Student: How does a binder grip a helical surface made mostly of greasy side chains, with polar and charged ones scattered among them? That is the site on this helix-turn-helix transcriptional regulator from Alphaproteobacteria.

Target: MTDAFWQIERKRRQLGLSANKLTTLAGINSNHYSDLVARKKHPRADTIAKLKIALSRHERGEATTLPAMIYRLCLLSVCMSEGVKIEDVLSQEPSRRATFDPVWKRAADLRAKALYIAHTVCGVPQKQLAAATGLTPAAVSLAMGRVEDACEPEDVPLFRLVETAIGGL

Starting minibinder: MSEELKQEVLEVFEKYKEEHPGAYKLIKNILKKGLTKQDVLIAAIISLIKGDPKTAAKVLKMIDDPDHQELAEEVEAQI

Co-folded model of the target and the binder:
């Protein structure tokens, strides 16, 4: 497995971009990508080039929009408040079916808090957050509900800090 | 972080005094007792909400932290 492929996979996860979305953008088969991740096949140079181009286009077009930038700043703020490296969150698959993987669940919880702050405090519509993060609007709505159900406002110091900072606008 | 850096950050936001007086007052209040890396993130978020990514990138660049620098580069790419 070459370093170039693993740099692509690392960057994909950092951007919150699903493997299905990346392969669609790159025009490659998603089963082929899955085989590369599983080390069942070696990537060809043209496959690497297509993936790099797709990543670059994604960064220029979707990951750098205003909603995505607000979300990324909110996520960094949540991570700093909870003593977590943002890389440890961004390295996790952005969307998974129900799982008991505690590492992924922690990352999903931090992402949900960032989405909640971006929507409720910063005013980003949920549909724009879904587009910016590669999630469905339903997934964003469910994440909001989980934060509201799990946390009282006074039990989440980050909410109080950000609400105090933003609320006087 | 240094008092000198805090004053540089505050000077960046002086232009908000007339155009975004609520945001200006909030940013001054956040920085009242000092400058933290998280305070800069909040100030950058306020700038983005006001549709001013140039200022957001500028203040993020002022912080010697890899995460702030990476986000500044991403924000600047939109300008």
């Amino acid at each position: 497995m070459t370093d170039a492929f693993w740099q692509i996979e690392r960057k994909r996860r950092q951007l919150g971009l699903s493997a299905n979305k990346l392969t669609t953008l790159a025009g490659i088969n998603s089963n082929h990508y899955s085989d590369l991740v599983a080390r069942k096949k070696h990537p060809r140079a043209d496959t690497i080039a297509k993936l790099k181009i797709a990543l670059s286009r994604h960064e220029r077009g979707e990951a750098t929009t205003l909603p995505a930038m607000i979300y990324r700043l909110c996520l960094l703020s949540v991570c700093m408040s909870e003593g977590v490296k943002i890389e440890d969150v961004l390295s996790q698959e952005p969307s998974r079916r129900a799982t008991f993987d505690p590492v992924w669940k922690r990352a999903a919880d931090l992402r949900a808090k960032a989405l909640y702050i971006a929507h409720t405090v910063c005013g980003v519509p949920q549909k724009q957050l879904a587009a910016a993060t590669g999630l469905t609007p339903a997934a964003v709505s469910l994440a909001m509900g989980r934060v509201e159900d799990a946390c009282e406002p006074e039990d989440v110091p980050l909410f109080r800090l950000v609400e105090t900072a933003i609320g006087g606008l | 972080m240094s008092e000198e850096l805090k004053q540089e950050v505050l000077e960046v936001f002086e232009k908000y005094k007339e155009e975004h007086p609520g945001a200006y007052k909030l940013i001054k209040n956040i920085l009242k007792k000092g400058l933290t890396k998280q305070d800069v993130l909040i100030a950058a978020i306020i700038s983005l909400i006001k549709g001013d990514p140039k200022t957001a990138a500028k203040v993020l660049k002022m912080i010697d932290d890899p995460d702030h620098q990476e986000l500044a580069e991403e924000v600047e790419a939109q300008i």

Tutor: It has to cover the greasy parts without stranding polar groups away from water. Nothing here is measured; every structure and outcome comes from a computer prediction. Each mutant edits the template, meaning the best binder so far.

Student: If we swap in I45→K, does the binder hold onto the target any differently?

Tutor: Yes, it is predicted to lose hold badly. I45, on the binder's third helix, rests against the target's L73 and C74. Lysine yields no reliable complex, probably because burying a charge there is costly.

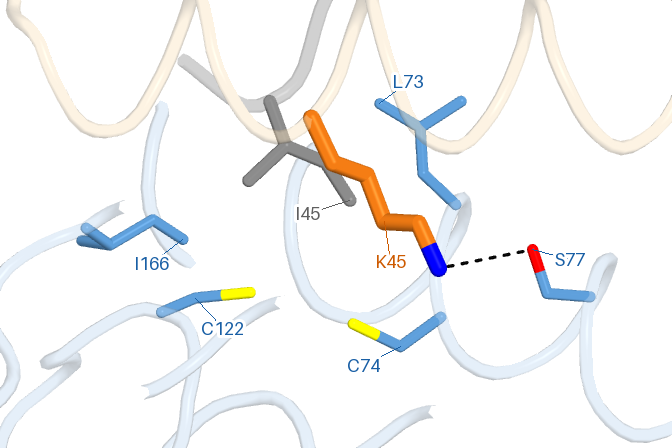
I45→K near the target's L73 and C74, with the old side chain gray, the new one orange and target residues blue. Here and below, any dashes link polar atoms that lie close in one sampled model; some don't hold up in repeat predictions, and the text doesn't count them.

Student: Would A44→Q, I45→F and V75→M together disrupt binding?

Tutor: Yes, predicted binding is severely disrupted, with no trustworthy placement. In the template, A44 grazes the target's L73, I45 meets L73 and C74, and V75, on the fifth helix, covers the target's M69. All three grow, so crowding is plausible, but none can be singled out.

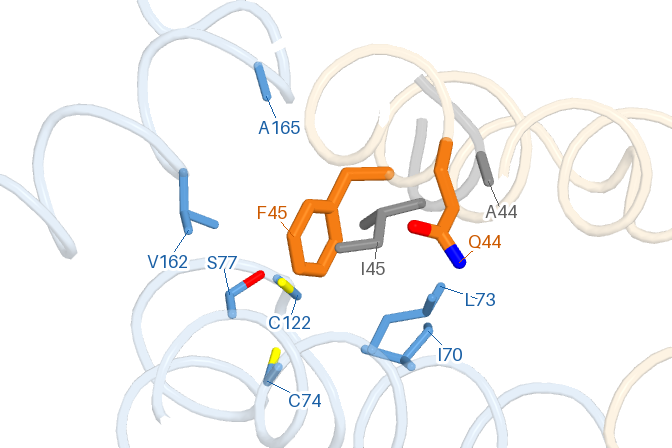
I45→F and A44→Q beside the target's I70, L73 and C74.

Student: Rate L26→A, L60→E and E70→P together as positive, negative or null for affinity.

Tutor: Strongly negative, by prediction, and the docking becomes uncertain. Binder L26 lies on the target's T164, A165 and L169, L60 brushes its L73, and E70 has no steady partner. A charge near that leucine or a proline in the fifth helix could each do harm.

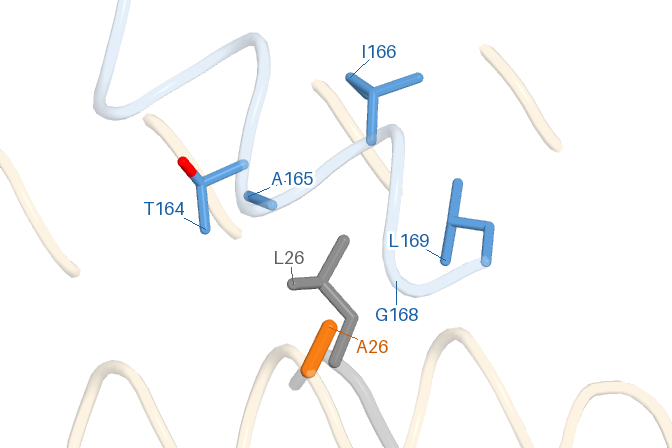
L26→A near the target's T164, A165 and L169.

Student: Does L26→A alone change the binder's hold?

Tutor: Yes, it is predicted to hold better, and becomes the template. This second-helix position now touches only the target's A165. Far away, binder Q78 loses a hydrogen bond to the target's T64 and settles against T65. The contacts don't explain the gain, but the previous failure evidently needs L60→E, E70→P or both.

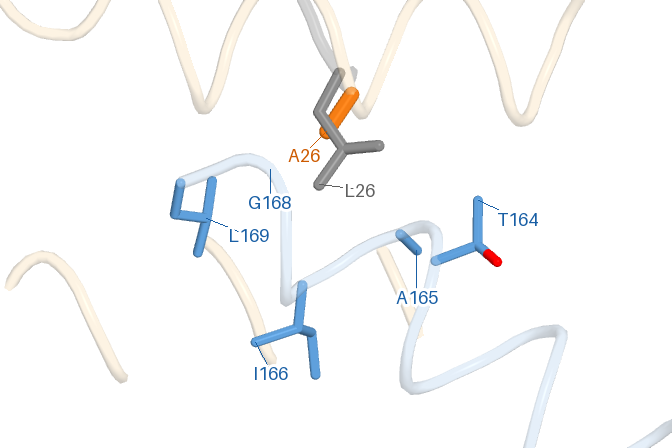
L26→A with the target's T164, A165 and L169.

Student: Would H68→F, L71→M and E74→Q disrupt binding?

Tutor: No, they enhance predicted binding, and all three carry forward. On the fifth helix, F68 keeps histidine's contact with the target's M80 and adds L76. M71 keeps the target's R72 and L73 but leaves L76. Q74 trades a salt bridge to R72 for packing on M69, while binder L48 slips off L73. Better nonpolar coverage may be the reason, though the credit is shared.

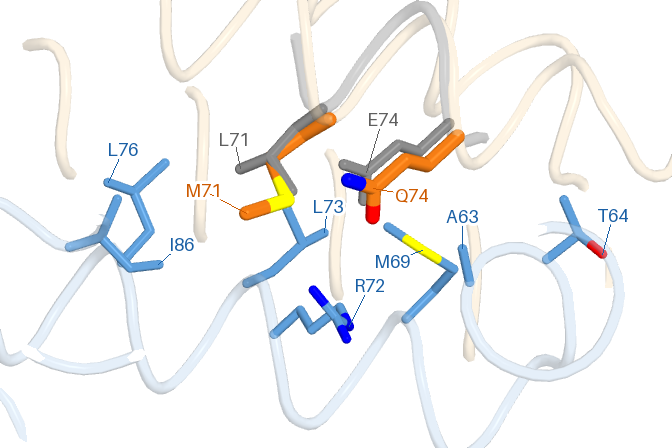
L71→M and E74→Q among the target's M69, R72, L73 and L76.

Student: How would you rate A44→F for affinity?

Tutor: Very negative, most likely. The alanine just reaches the target's L73, and with phenylalanine no convincing complex forms. The apparent gap is probably too shallow for a ring.

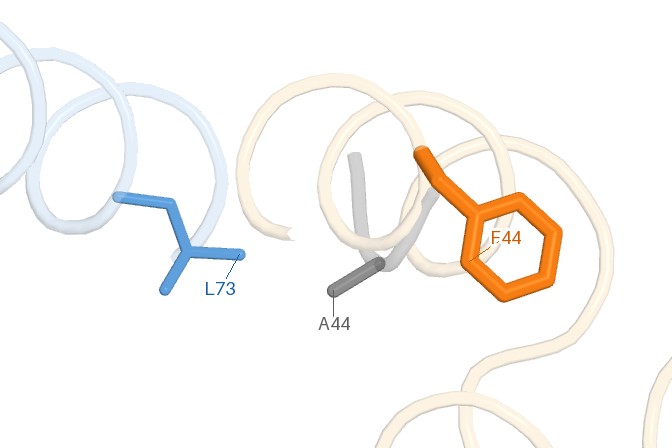
A44→F by the target's L73, with the mutant laid onto the earlier design's pose.

Student: If we swap in G22→E, K50→A and D67→E, does the hold change?

Tutor: Yes, the modelled hold collapses, leaving no dependable pose. In the template, G22 skims the target's G168 and L169, K50 leans on L169, and D67 sits against L76 and I86. Filling glycine's space or losing lysine's packing might matter, but the effects are entangled.

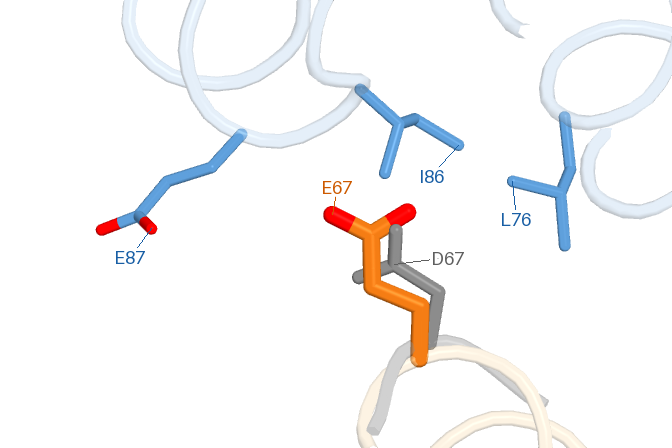
D67→E near the target's L76, I86 and E87, with the mutant laid onto the earlier design's pose.

Student: Would I45→Y disrupt binding?

Tutor: Yes, heavily, the prediction says. Isoleucine sits on the target's L73, while tyrosine gives no credible arrangement. Alongside the lysine and phenylalanine mutants, this suggests a snug spot suited to a compact aliphatic side chain.

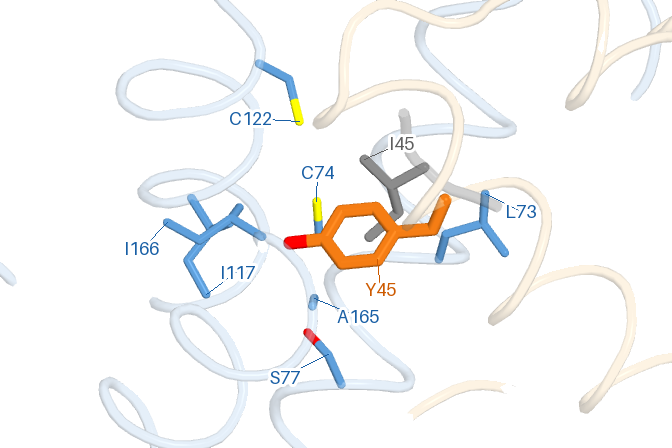
I45→Y amid the target's L73, C74, C122 and I166.

Student: Is Q74→L positive, negative or null?

Tutor: Null, most likely, so the template keeps glutamine. Q74 packs against the target's M69, whereas leucine only skims T64, M69 and R72. Binder M71 picks up the target's L76 and Q78 picks up M69, perhaps compensating. Greasiness alone seems to buy nothing here.

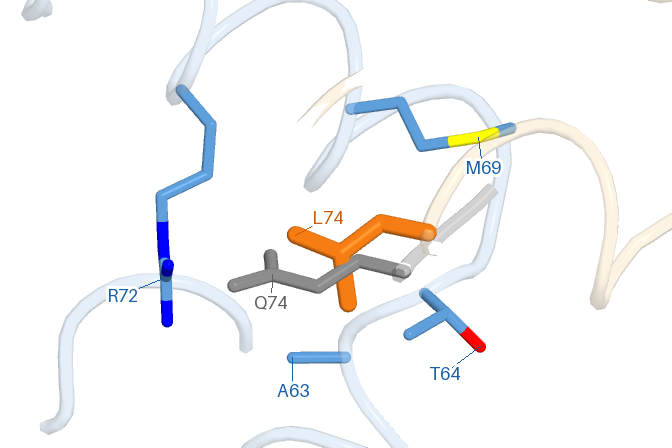
Q74→L near the target's T64, M69 and R72.

Student: With L41→A, D67→E and Q74→Y, does the binder hold on differently?

Tutor: Yes, it is expected to hold better, and this is the new template. Shrinking L41 gives up the target's L76 and S77, leaving a faint touch on M80. E67 keeps L76 and I86, adds K85 and hydrogen-bonds to the I86 backbone. Y74 spans the target's M69 and R72.

Binder A26 and K37 lose their packing, but A44 and L48 now meet the target's L73, and I45 meets C74. The third helix may seat more closely, though no edit can claim that alone. D67→E, part of an earlier failure, is evidently acceptable in this company.

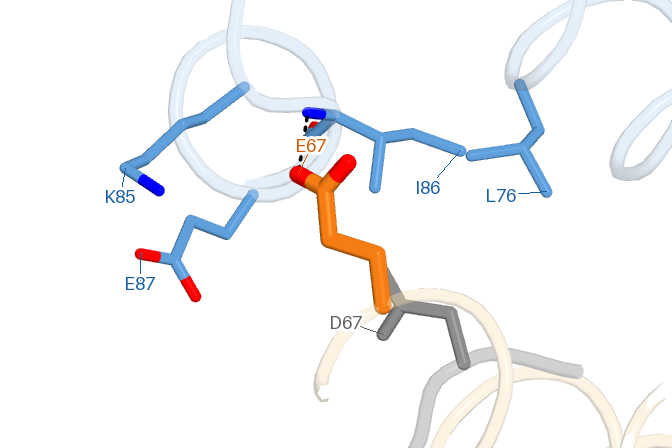
D67→E beside the target's L76, K85, I86 and E87.

Student: Would A23→V, L48→W and Y74→F disrupt binding?

Tutor: Yes, predicted binding falls sharply, and no pose is convincing. Binder A23 lightly touches the target's L169, L48 nestles among L66, M69, I70 and L73, and Y74 covers M69 and R72. Tryptophan overfilling that pocket is a reasonable guess, but the other edits remain suspects.

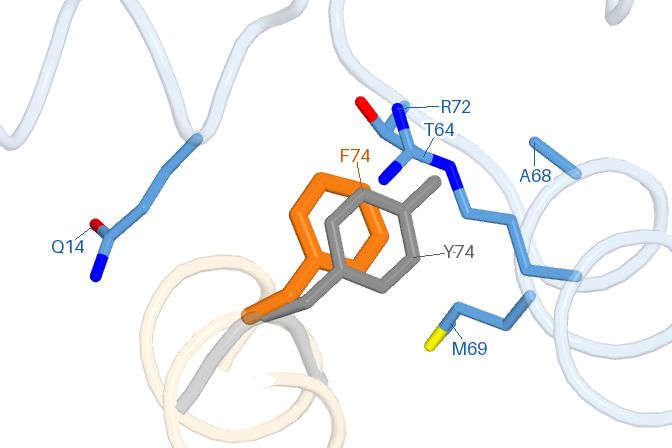
Y74→F near the target's M69 and R72, with the mutant laid onto the earlier design's pose.

Student: Rate A44→L, E67→K and Q78→R for affinity.

Tutor: Strongly negative in the prediction, with the binder's placement unresolved. The template has A44 on the target's L73, E67 bonded to the I86 backbone, and Q78 on M69. Lysine cannot accept a hydrogen bond as glutamate does, and enlarging A44 fails again, but blame cannot be divided.

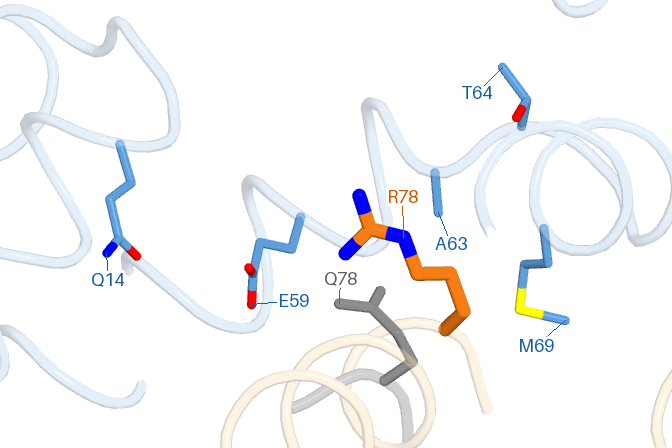
Q78→R near the target's T64 and M69.

Student: If we swap in L48→R, is the hold any different?

Tutor: Yes, the computed hold is far weaker, and no reliable complex emerges. Leucine's neighbours on the target, L66, M69, I70 and L73, are all nonpolar, so arginine presumably finds nothing to offset its charge.

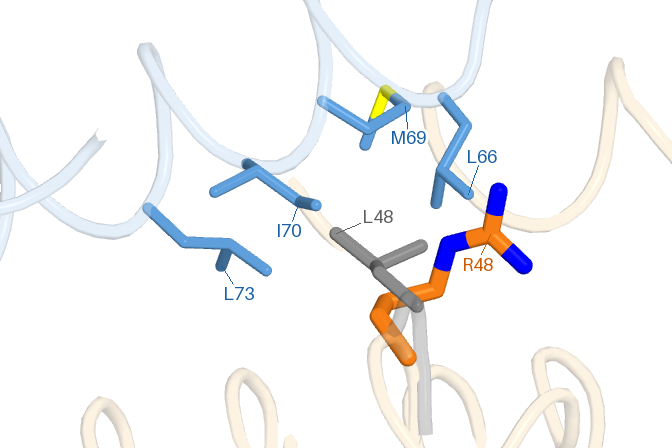
L48→R with the target's L66, M69, I70 and L73.

Student: Would I30→W disrupt binding?

Tutor: Yes, predicted binding weakens. I30, on the second helix, rests on the target's A165. Tryptophan finds no steady contact, and binder I46 loses the target's L169. Isoleucine's short, branched shape seems to fit better.

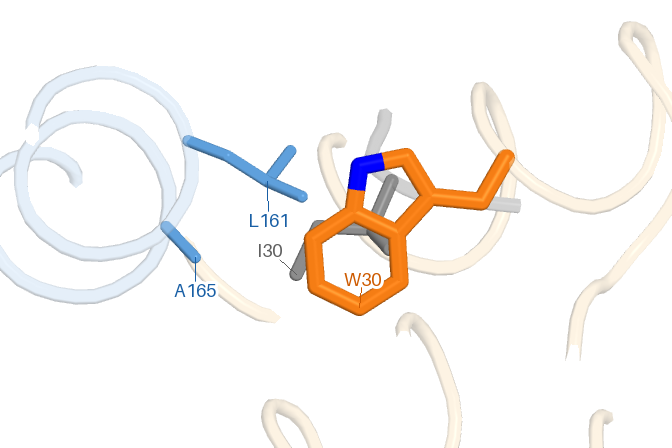
I30→W near the target's L161 and A165.

Student: How do A23→L, Y74→M and Q78→E rate together?

Tutor: Negative, most likely. L23 reaches the target's A165 instead of grazing L169, M74 keeps R72 but loses M69, and E78 keeps M69 while adding a hydrogen bond to T64. The binder shifts, bringing its H20 and K37 onto the target but pulling I30 off A165, A44 off L73 and I45 off C74. New contacts at the edges apparently fail to repay those losses.

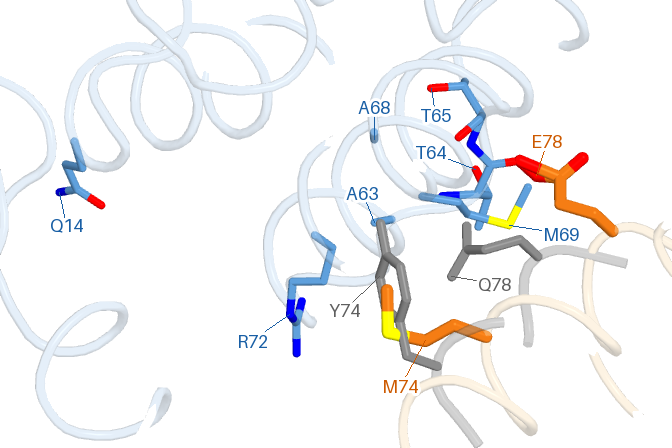
Y74→M and Q78→E near the target's T64, M69 and R72.

Student: Do M71→L, E73→K and Y74→Q alter the hold?

Tutor: Yes, it is predicted to be much weaker. L71 keeps the target's R72 and L76 but drops L73. Binder position 73 has no steady partner either way. Q74 keeps M69 and hydrogen-bonds to R72 instead of packing on it.

Binder A26 and K50 gain packing, but Q38 loses a hydrogen bond to the target's S77, P53 leaves M69, and E67 replaces E70 beside the target's like-charged E87. L71 and Q74 both served in earlier templates, so context probably matters.

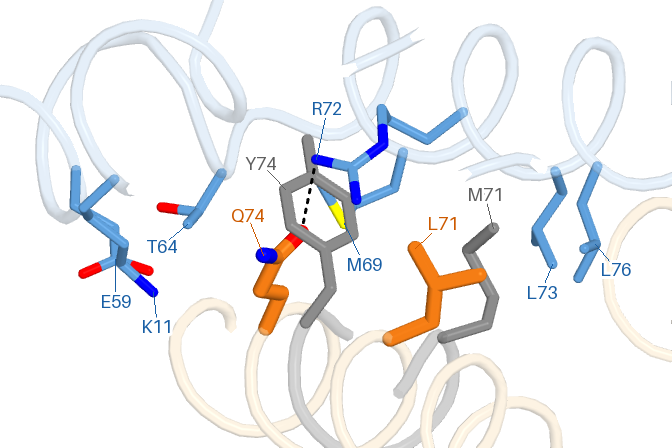
M71→L and Y74→Q among the target's M69, R72, L73 and L76.

Student: Would L48→Q disrupt binding?

Tutor: Yes, modelled binding drops, though less than with arginine. Glutamine still meets the target's L66, M69 and L73 but misses I70, while binder P53 loses M69 and E67 loses L76. A neutral amide seems to fit, yet suits this oily pocket poorly.

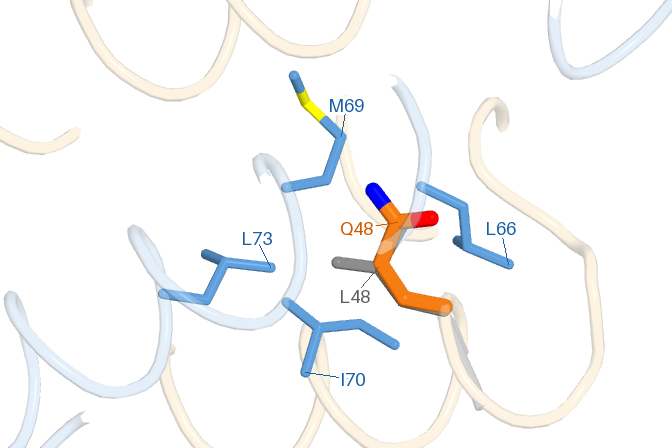
L48→Q with the target's L66, M69, I70 and L73, the old binder laid onto the new pose.

Student: Rate I30→M, E70→D and Y74→R for affinity.

Tutor: Very negative, by prediction. M30 loses the target's A165, and D70 escapes E87 without finding a partner. R74 abandons tyrosine's packing for a salt bridge to the target's E62, close to the like-charged R72. The pose shifts: binder I42 gains L158, but A44 and L48 lose L73, and I46 loses L169. That lost packing may outweigh the salt bridge.

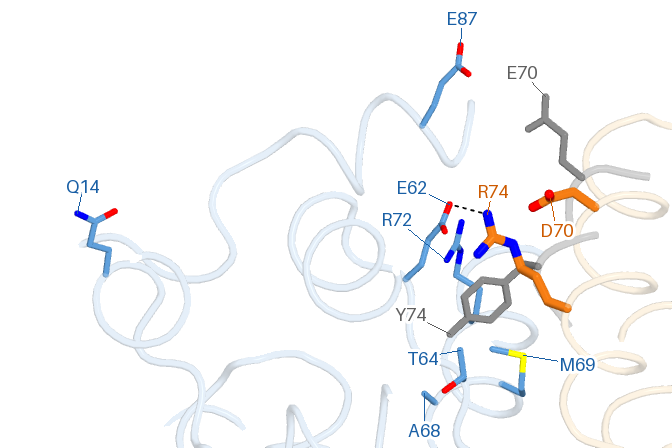
Y74→R and E70→D near the target's E62, M69, R72 and E87.

Student: Which design is best overall?

Tutor: The one carrying L26→A, L41→A, D67→E, H68→F, L71→M and E74→Y. It is predicted to bind far better than the start, with a confidently modelled interface.

Its sequence: MSEELKQEVLEVFEKYKEEHPGAYKAIKNILKKGLTKQDVAIAAIISLIKGDPKTAAKVLKMIDDPEFQEMAEYVEAQI

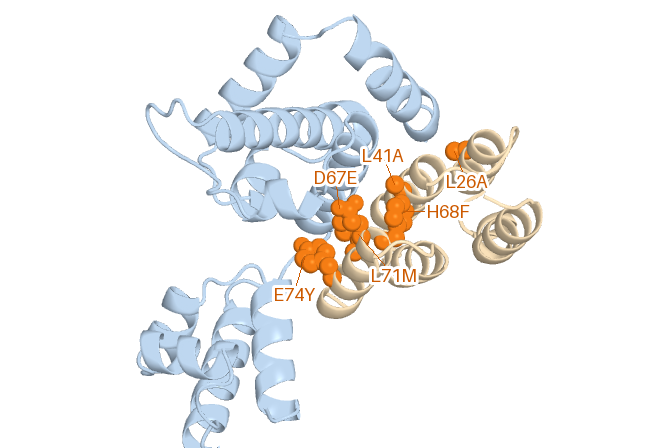
The final complex, with the target pale blue, the binder pale orange and side chains that differ from the start as orange spheres.

Student: So what does this target want from a binder?

Tutor: The predictions favor a closely fitted nonpolar core on the binder's third helix: small A44 against the target's L73, compact I45 against L73, C74 and I166, and L48 among L66, M69, I70 and L73. Binder I30, I42, I46 and I49 extend that greasy surface, alanine beats leucine at 26, and Q38 hydrogen-bonds to the target's S77.

On the fifth helix, they favor F68 over the target's L76 and M80, M71 over R72, L73 and L76, Y74 across M69 and R72, and E67 reaching the I86 backbone, although each is supported only as part of a combination.

They argue against bulk at binder positions 30 and 44, rings or charge at 45, polar side chains at 48, and new edge contacts that come at the cost of packing around the target's L73.